User: The target is small ribosomal subunit protein bS6, from unclassified Actinomycetota.
Target sequence: MNSYELVLILRTDVADEERTAVLERTKEIITGDKGAIVKIDEWGKRRLAYEIKDALDGVYYILYFEATVKTLDEVTRVLGITDNVLRFMPIRHERPFGALQPAAATASGAEQA
Starting minibinder: SEFELLEEFSKQLRELLFEFEEIAATIKEEGNREAFYKASDSFIEKLERIRDEMNEELPGSPDAESIFESYQQWFYEMIEEVLNQ

Backbone model:
């Protein structure tokens, strides 16, 4: 069981439901093999520095999850053949996210870590 | 927690990449190759400053190194793709 950070860029020119379907499929693959979703950050629509699959912008999501290497391989395979996926980058963390499954960080505008 | 620090640095790296993407897309539309190289050099320096902070806050952390190298590779791939288009 490993911890992963996944940057995922989806097409802007499809219905919101189609982007949601990609996210739900990804979550199903992860949770279907004893994985867990830690958090999903939505960063919104942004310009791309270069054209990908004829797109000039994309919708960015950051997924933090725990999964086996086998499950990550399946996520990678599915995302790689999904037309609505412009780009993705998984990052393996060697340390587990631990018992703090939900995002436990306290939002503090005045405090510095 | 180490996870909170790693997440914060990942956020800083992503924000820097997004800023670069916006600038690079604008410069590409204008066709100003010299400005693109200058922007690229400036952002390389900014990446290195974040790396220095990561090393101070998380000395010897393999996860910090993995995170930085992944976003650094993304940055260099972006530069290469812009120059080839």
């Amino acid at each position: 069981m490993n911890s992963y950070e996944l940057v995922l860029i989806l097409r802007t020119d499809v219905a919101d439901e189609e982007r949601t379907a990609v996210l739900e499929r990804t979550k199903e693959i992860i949770t279907g093999d004893k994985g867990a979703i830690v958090k999903i950050d939505e960063w919104g629509k942004r310009r791309l520095a270069y054209e990908i699959k004829d797109a000039l912008d994309g919708v960015y999501y950051i997924l933090y999850f725990e999964a086996t290497v086998k499950t990550l391989d399946e996520v990678t395979r599915v995302l790689g053949i999904t037309d609505n996926v412009l780009r993705f980058m998984p990052i393996r963390h060697e340390r587990p996210f631990g018992a703090l499954q939900p995002a436990a960080a306290t939002a503090s505008g005045a405090e510095q870590a | 927690s180490e996870f909170e620090l790693l997440e914060e640095f990942s956020k800083q790296l992503r924000e820097l990449l997004f800023e670069f993407e916006e600038i690079a897309a604008t410069i590409k539309e204008e066709g100003n190759r010299e400005a693109f190289y200058k922007a690229s050099d400036s952002f390389i320096e900014k990446l290195e400053r974040i790396r220095d902070e990561m090393n101070e806050e998380l000395p010897g952390s393999p996860d910090a190194e993995s995170i930085f190298e992944s976003y650094q590779q993304w940055f260099y791939e972006m530069i290469e793709e812009v120059l080839n288009q």

Model: All structures and effects described here come from computational prediction, and real binding may differ.

User: Do the binder mutations p.Glu2Lys, p.Phe3Met and p.Ala24Lys together do anything to binding?

Model: Yes, they are predicted to weaken it greatly. In the starting binder's first helix, Glu2 pairs with target Arg95, Phe3 lies against target Tyr64 and Phe97, and Ala24 grazes target Ala49. The mutant has no reliable placement, and no single mutation can be blamed.

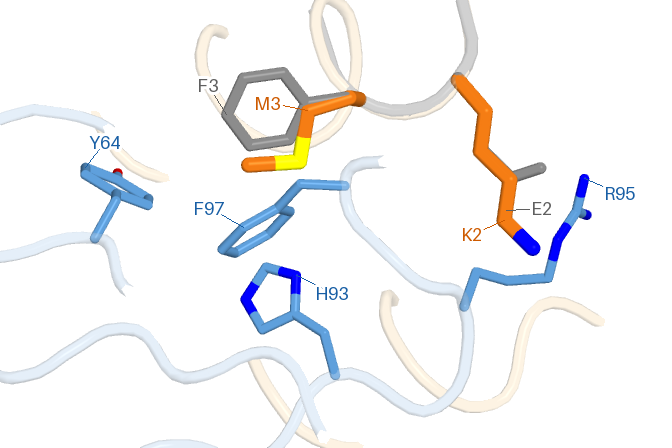
p.Glu2Lys and p.Phe3Met overlaid on the starting pose near target Tyr64, Arg95 and Phe97, with old side chains gray, new ones orange and target residues blue. Dashes in these pictures mark polar contacts in a single prediction; the text goes by what most predictions agree on, which may be fewer bonds.

User: Say whether p.Phe3Tyr with p.Lys11Leu and p.Ser70Arg hurts or helps.

Model: The set is predicted to hurt. Tyr3 only skims the target's Phe97 loop, while Leu11 keeps the contact with target Trp43. In helix 3, Arg70 adds a hydrogen bond to the target's Pro90 backbone, but binder Tyr71 and Trp74 lose some packing.

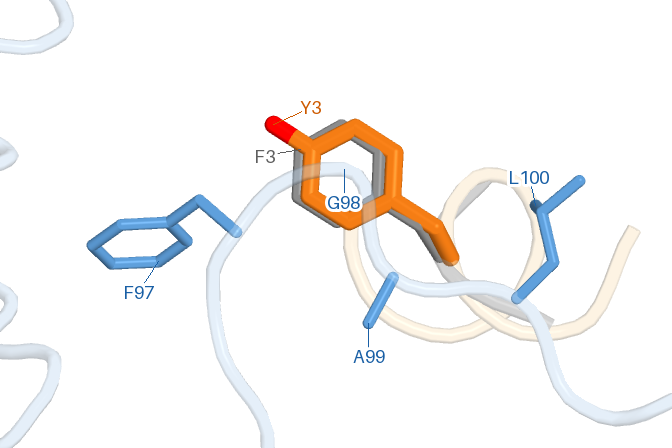
p.Phe3Tyr beside target Phe97 to Leu100, with the old binder overlaid on the new pose.

User: Report the expected outcome of p.Lys28Glu.

Model: Likely comparable to the current lead, still the starting design. Lys28 only brushes target Ala49 and Tyr50, and Glu28 makes no lasting contact, so this position seems peripheral.

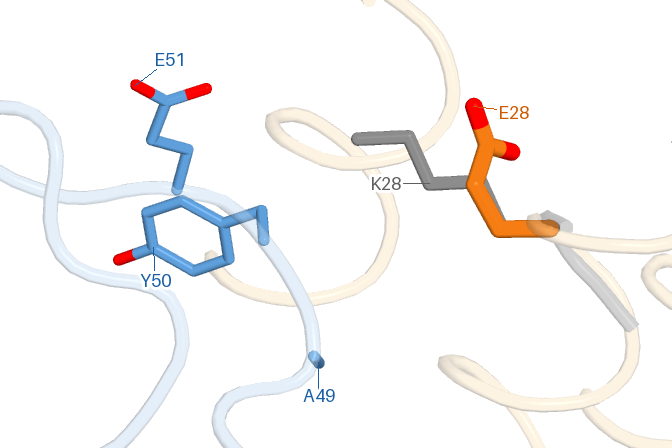
p.Lys28Glu near target Ala49, Tyr50 and Glu51.

User: Does p.Ser70Tyr change binding at all?

Model: Yes, it is predicted to weaken it. Tyr70 keeps serine's contacts with target Met89 and Ile91, adding Val7 and a hydrogen bond to the Met89 backbone. However, binder Tyr71 loses target Met89, Trp74 loses target Ile9, and Ser66 loses a hydrogen bond. The ring probably crowds its neighbours.

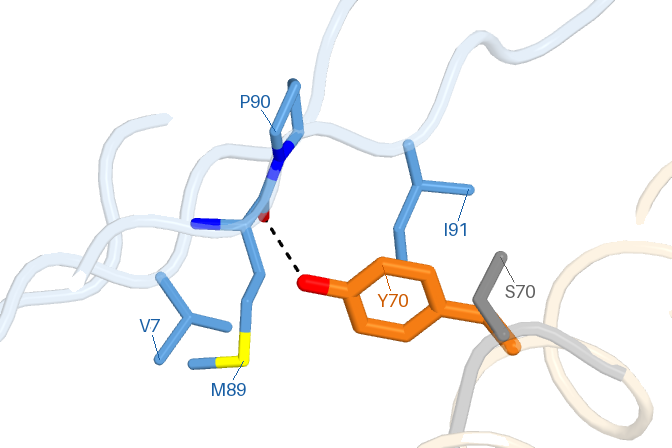
p.Ser70Tyr among target Val7, Met89, Pro90 and Ile91.

User: Does p.Lys11Phe hurt or help?

Model: Neither, in the prediction. Lysine's long carbon chain already rests against target Trp43, and phenylalanine apparently just fills the same role.

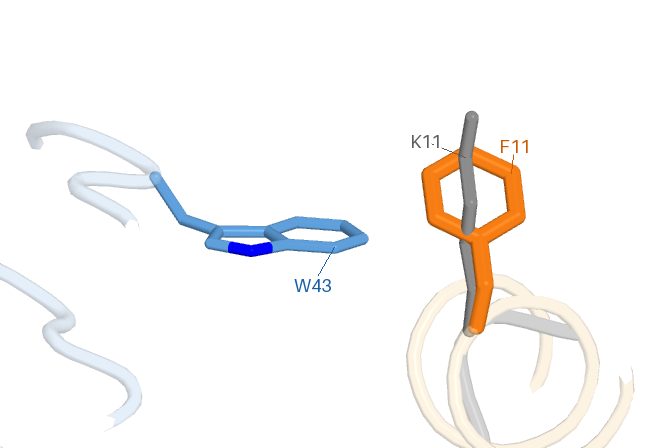
p.Lys11Phe beside target Trp43.

User: What is expected from p.Glu15Trp with p.Thr26Gln and p.Met78Phe?

Model: Binding is likely impaired. Trp15 keeps target Trp43 and adds Arg46, and Phe78 retains methionine's contacts with target Ala49 and Tyr50. Gln26 drops threonine's hydrogen bond to target Arg47, and binder Glu21 loses its bond to target Ala49. The individual effects cannot be separated.

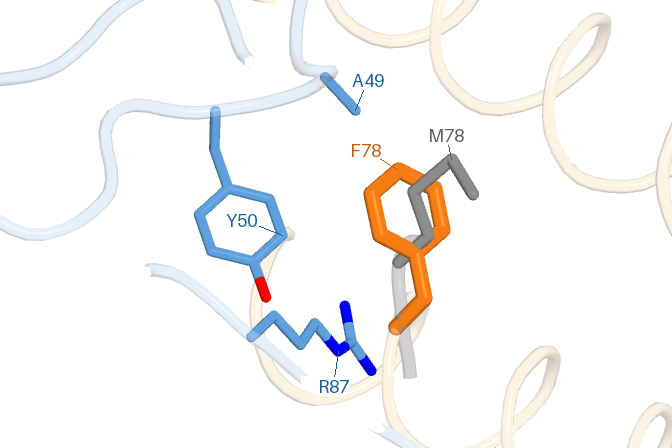
p.Met78Phe near target Ala49, Tyr50 and Arg87.

User: Does p.Phe18Asn do anything to binding?

Model: Yes, it is predicted to strengthen it, and this mutant becomes the current lead. Midway along helix 1, Phe18 lies against target Trp43, Arg46 and Tyr60. Asn18 gives up Trp43, keeps Arg46 and hydrogen-bonds to Tyr60, while binder Ala25 gains contact with target Arg47. A small polar group may suit this partly polar patch better.

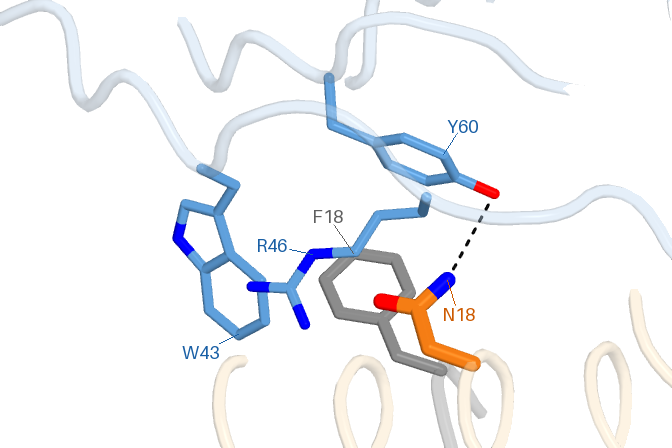
p.Phe18Asn among target Trp43, Arg46 and Tyr60.

User: Say whether p.Phe3Gln helps or hurts.

Model: It is predicted to hurt. Phe3 nestles against target Tyr64, Phe97 and Leu100, whereas Gln3 only grazes Pro96 to Gly98. Binder Asn18 also loses its hydrogen bond. Removing the ring probably leaves this hydrophobic patch uncovered.

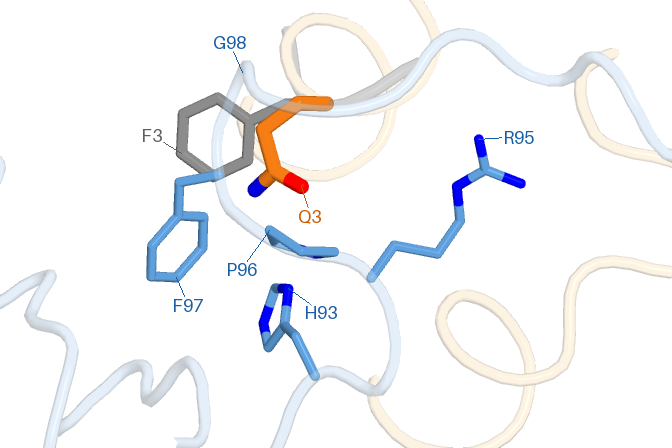
p.Phe3Gln near target Arg95 to Gly98, with the old binder overlaid on the new pose.

User: Report the expected outcome of p.Glu7Arg with p.Lys28Pro and p.Glu77Tyr.

Model: Likely impaired relative to the current lead. Arg7 swaps a salt bridge with target Lys39 for one with Asp41, but still sits near a like charge. Tyr77 touches target Arg87 without glutamate's salt bridge. Pro28 makes no stable contact and may distort helix 1, where Thr26 and Glu29 both lose target Arg47.

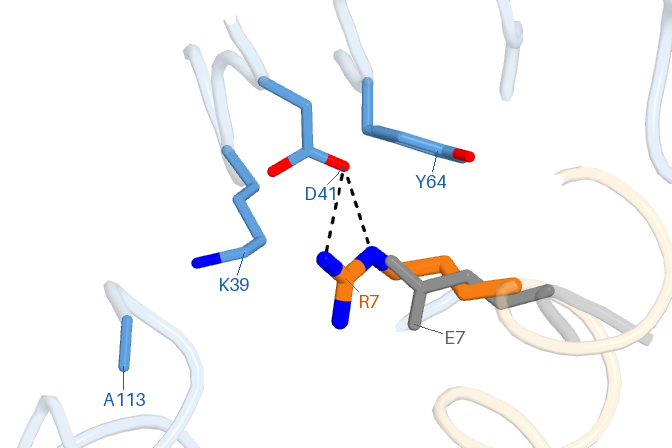
p.Glu7Arg near target Lys39, Asp41 and Tyr64.

User: Do p.Glu7Trp, p.Lys28Tyr and p.Ser66Tyr together affect binding?

Model: Yes, they are predicted to weaken it severely. Trp7 trades the salt bridge for packing against target Lys39 and Tyr64, Tyr28 finds no partner, and Tyr66 presses against target Ile91 and Arg92, which serine only skims. Binder Asn18, Pro62 and Met78 all lose contacts, so the added bulk may unseat the helices.

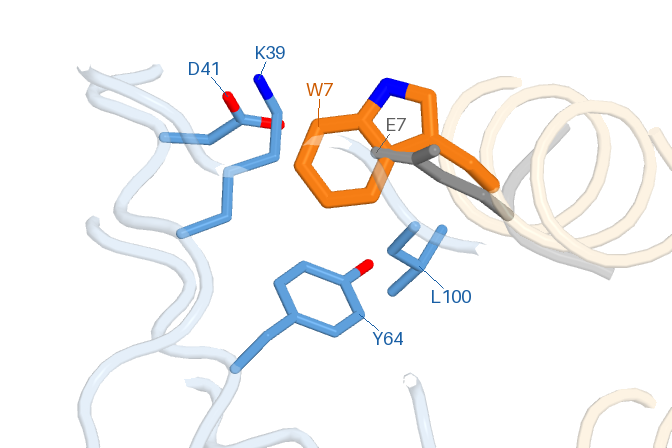
p.Glu7Trp near target Lys39, Asp41, Tyr64 and Leu100.

User: Does p.Tyr71Phe hurt or help?

Model: It is predicted to hurt badly. In helix 3, Tyr71 hydrogen-bonds to target Glu5 and lies across Val7, Met89 and Ile91. Phe71 loses Glu5 and Val7, and binder Asn18 loses its bond to target Tyr60. The hydroxyl probably fixes the ring in place.

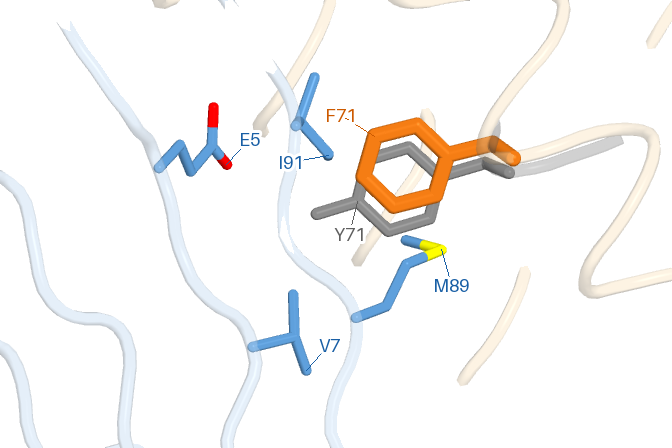
p.Tyr71Phe among target Glu5, Val7, Met89 and Ile91.

User: What is the expected outcome of p.Phe3Gln with p.Glu7Leu and p.Met78Thr?

Model: Binding is likely improved, and all three carry forward into the current lead. Gln3 keeps only target Phe97, but Leu7 leaves the charged Lys39 and Asp41 to cover target Tyr64 and Leu100. Thr78 keeps target Tyr50, loses Ala49 and hydrogen-bonds to Arg87, while binder Trp74 gains target Phe88 and a backbone hydrogen bond with Arg87. Since p.Phe3Gln alone fares worse, Leu7 may be taking over the ring's job, though no mutant isolates it.

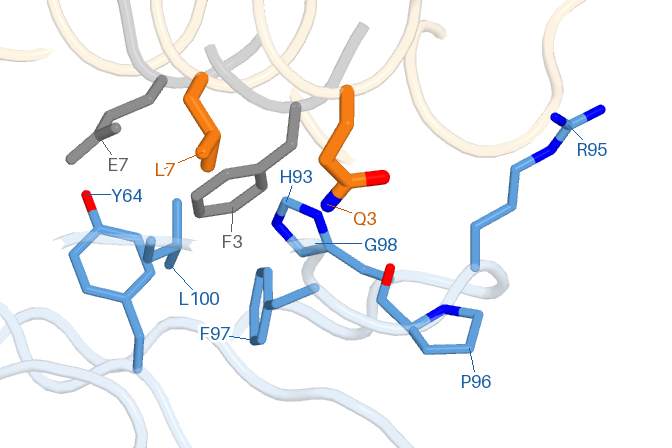
p.Phe3Gln and p.Glu7Leu near target Tyr64, Phe97 and Leu100.

User: Does p.Trp74Ser do anything to binding?

Model: Yes, predicted binding falls sharply. From helix 3, Trp74 spans target Val7, Ile9, Arg87, Phe88 and Met89. Serine is too small to cover that largely hydrophobic surface, which probably explains why the mutant has no dependable docking position.

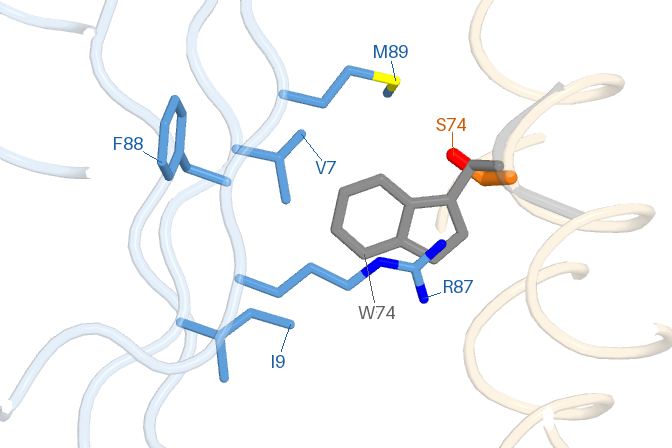
p.Trp74Ser overlaid on the current lead's pose at target Val7, Ile9 and Arg87 to Met89.

User: Say whether p.Glu21Asp hurts or helps.

Model: It is predicted to help, making this the current lead. The shorter Asp21 still touches target Ala49 but loses hydrogen bonds to that residue's backbone and to Tyr60. Further along helix 1, Gln3 gains one to the target's Pro96 backbone. These contacts do not clearly explain the gain.

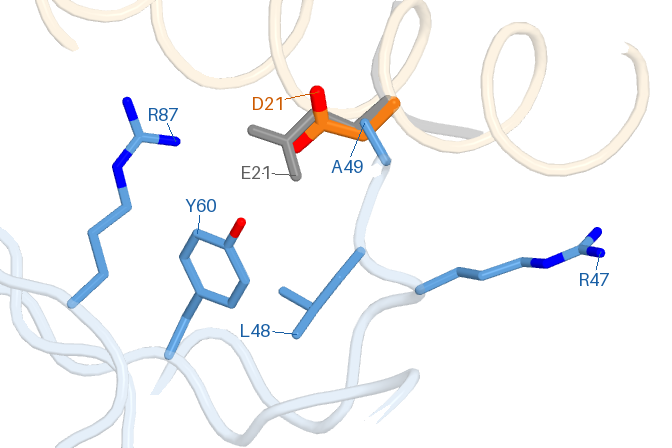
p.Glu21Asp near target Arg47, Ala49 and Tyr60.

User: Report the expected outcome of p.Glu2Arg.

Model: Likely comparable to the current lead, which keeps Glu2. Arginine replaces the salt bridge to target Arg95 with a like-charge pairing, so that bridge at the helix tip seems to contribute little.

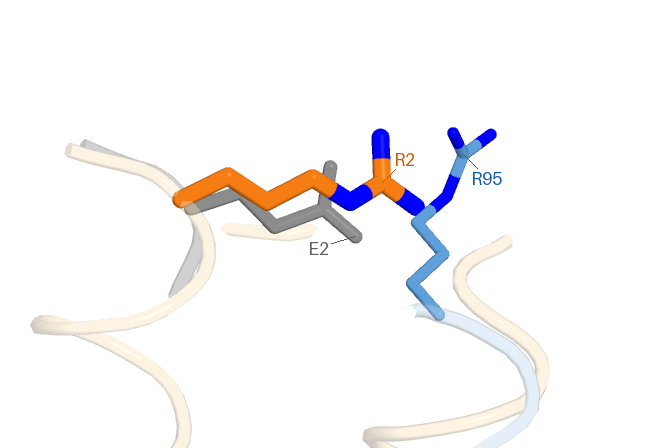
p.Glu2Arg beside target Arg95.

User: Does p.Glu2Arg with p.Lys28Arg and p.Ser70Gln change binding?

Model: Yes, the combination is predicted to weaken it. Arg2 leaves target Arg95, while Arg28 gains hydrogen bonds to the target backbone at Leu48 and Ala49. Gln70 keeps target Ile91 but loses Met89, and binder Pro62, Asp63 and Ser66 lose contacts with target Arg92 to Arg95. As p.Glu2Arg alone is neutral, crowding at position 70 is a plausible cause, though not isolated here.

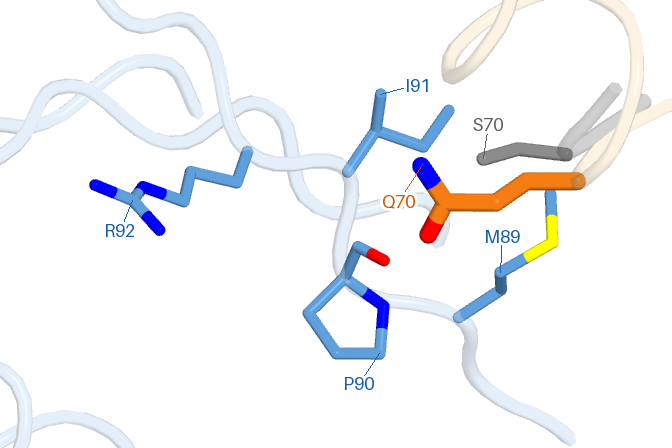
p.Ser70Gln beside target Met89 to Arg92.

User: Does p.Asp63Val help or hurt?

Model: It is predicted to hurt greatly. Early in helix 3, Asp63 touches target His93 and hydrogen-bonds to the backbone of Glu94 and Arg95. Valine's side chain cannot make such bonds and only touches Glu94, while binder Lys11, Pro62 and Ser66 lose contacts too. The bonds apparently outweigh aspartate's repulsion from Glu94.

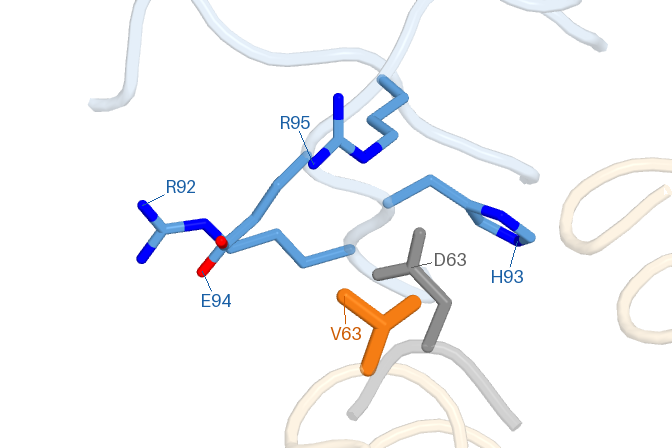
p.Asp63Val beside target Arg92 to Arg95.

User: Which design comes out best?

Model: The one carrying p.Phe3Gln, p.Glu7Leu, p.Phe18Asn, p.Glu21Asp and p.Met78Thr. It is predicted to bind far better than the start, with a confidently modelled interface.
Final sequence: SEQELLLEFSKQLRELLNEFDEIAATIKEEGNREAFYKASDSFIEKLERIRDEMNEELPGSPDAESIFESYQQWFYETIEEVLNQ

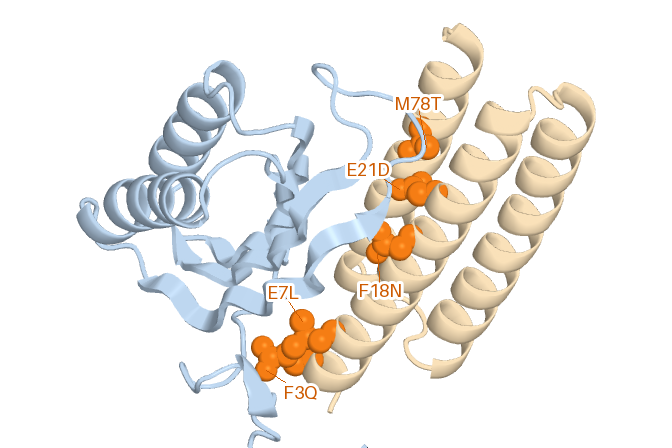
The final complex, with the target pale blue, the binder pale orange and side chains that differ from the start as orange spheres.

User: What does this target want from a binder?

Model: The predictions favor three anchors on binder helix 3: a large aromatic, Trp74, over the target's hydrophobic strand residues; Tyr71, with its hydroxyl reaching target Glu5; and Asp63, bonding to the target backbone at Glu94 and Arg95. Position 70 does best staying small, since every mutant that enlarges it fares worse.

On helix 1, they favor compact, polar Asn18 near target Tyr60, the shorter Asp21 by target Ala49, and hydrophobic cover for target Tyr64 and Leu100. Leu7 supplies that cover in the final design, though its benefit is seen only together with Gln3 and Thr78. Binder positions 2, 11 and 28 each tolerate a substitution.

The changes to avoid are stripping an anchor of its bulk or hydrogen bonds, removing Phe3 without replacement cover, and adding large side chains that gain contacts at their neighbours' expense.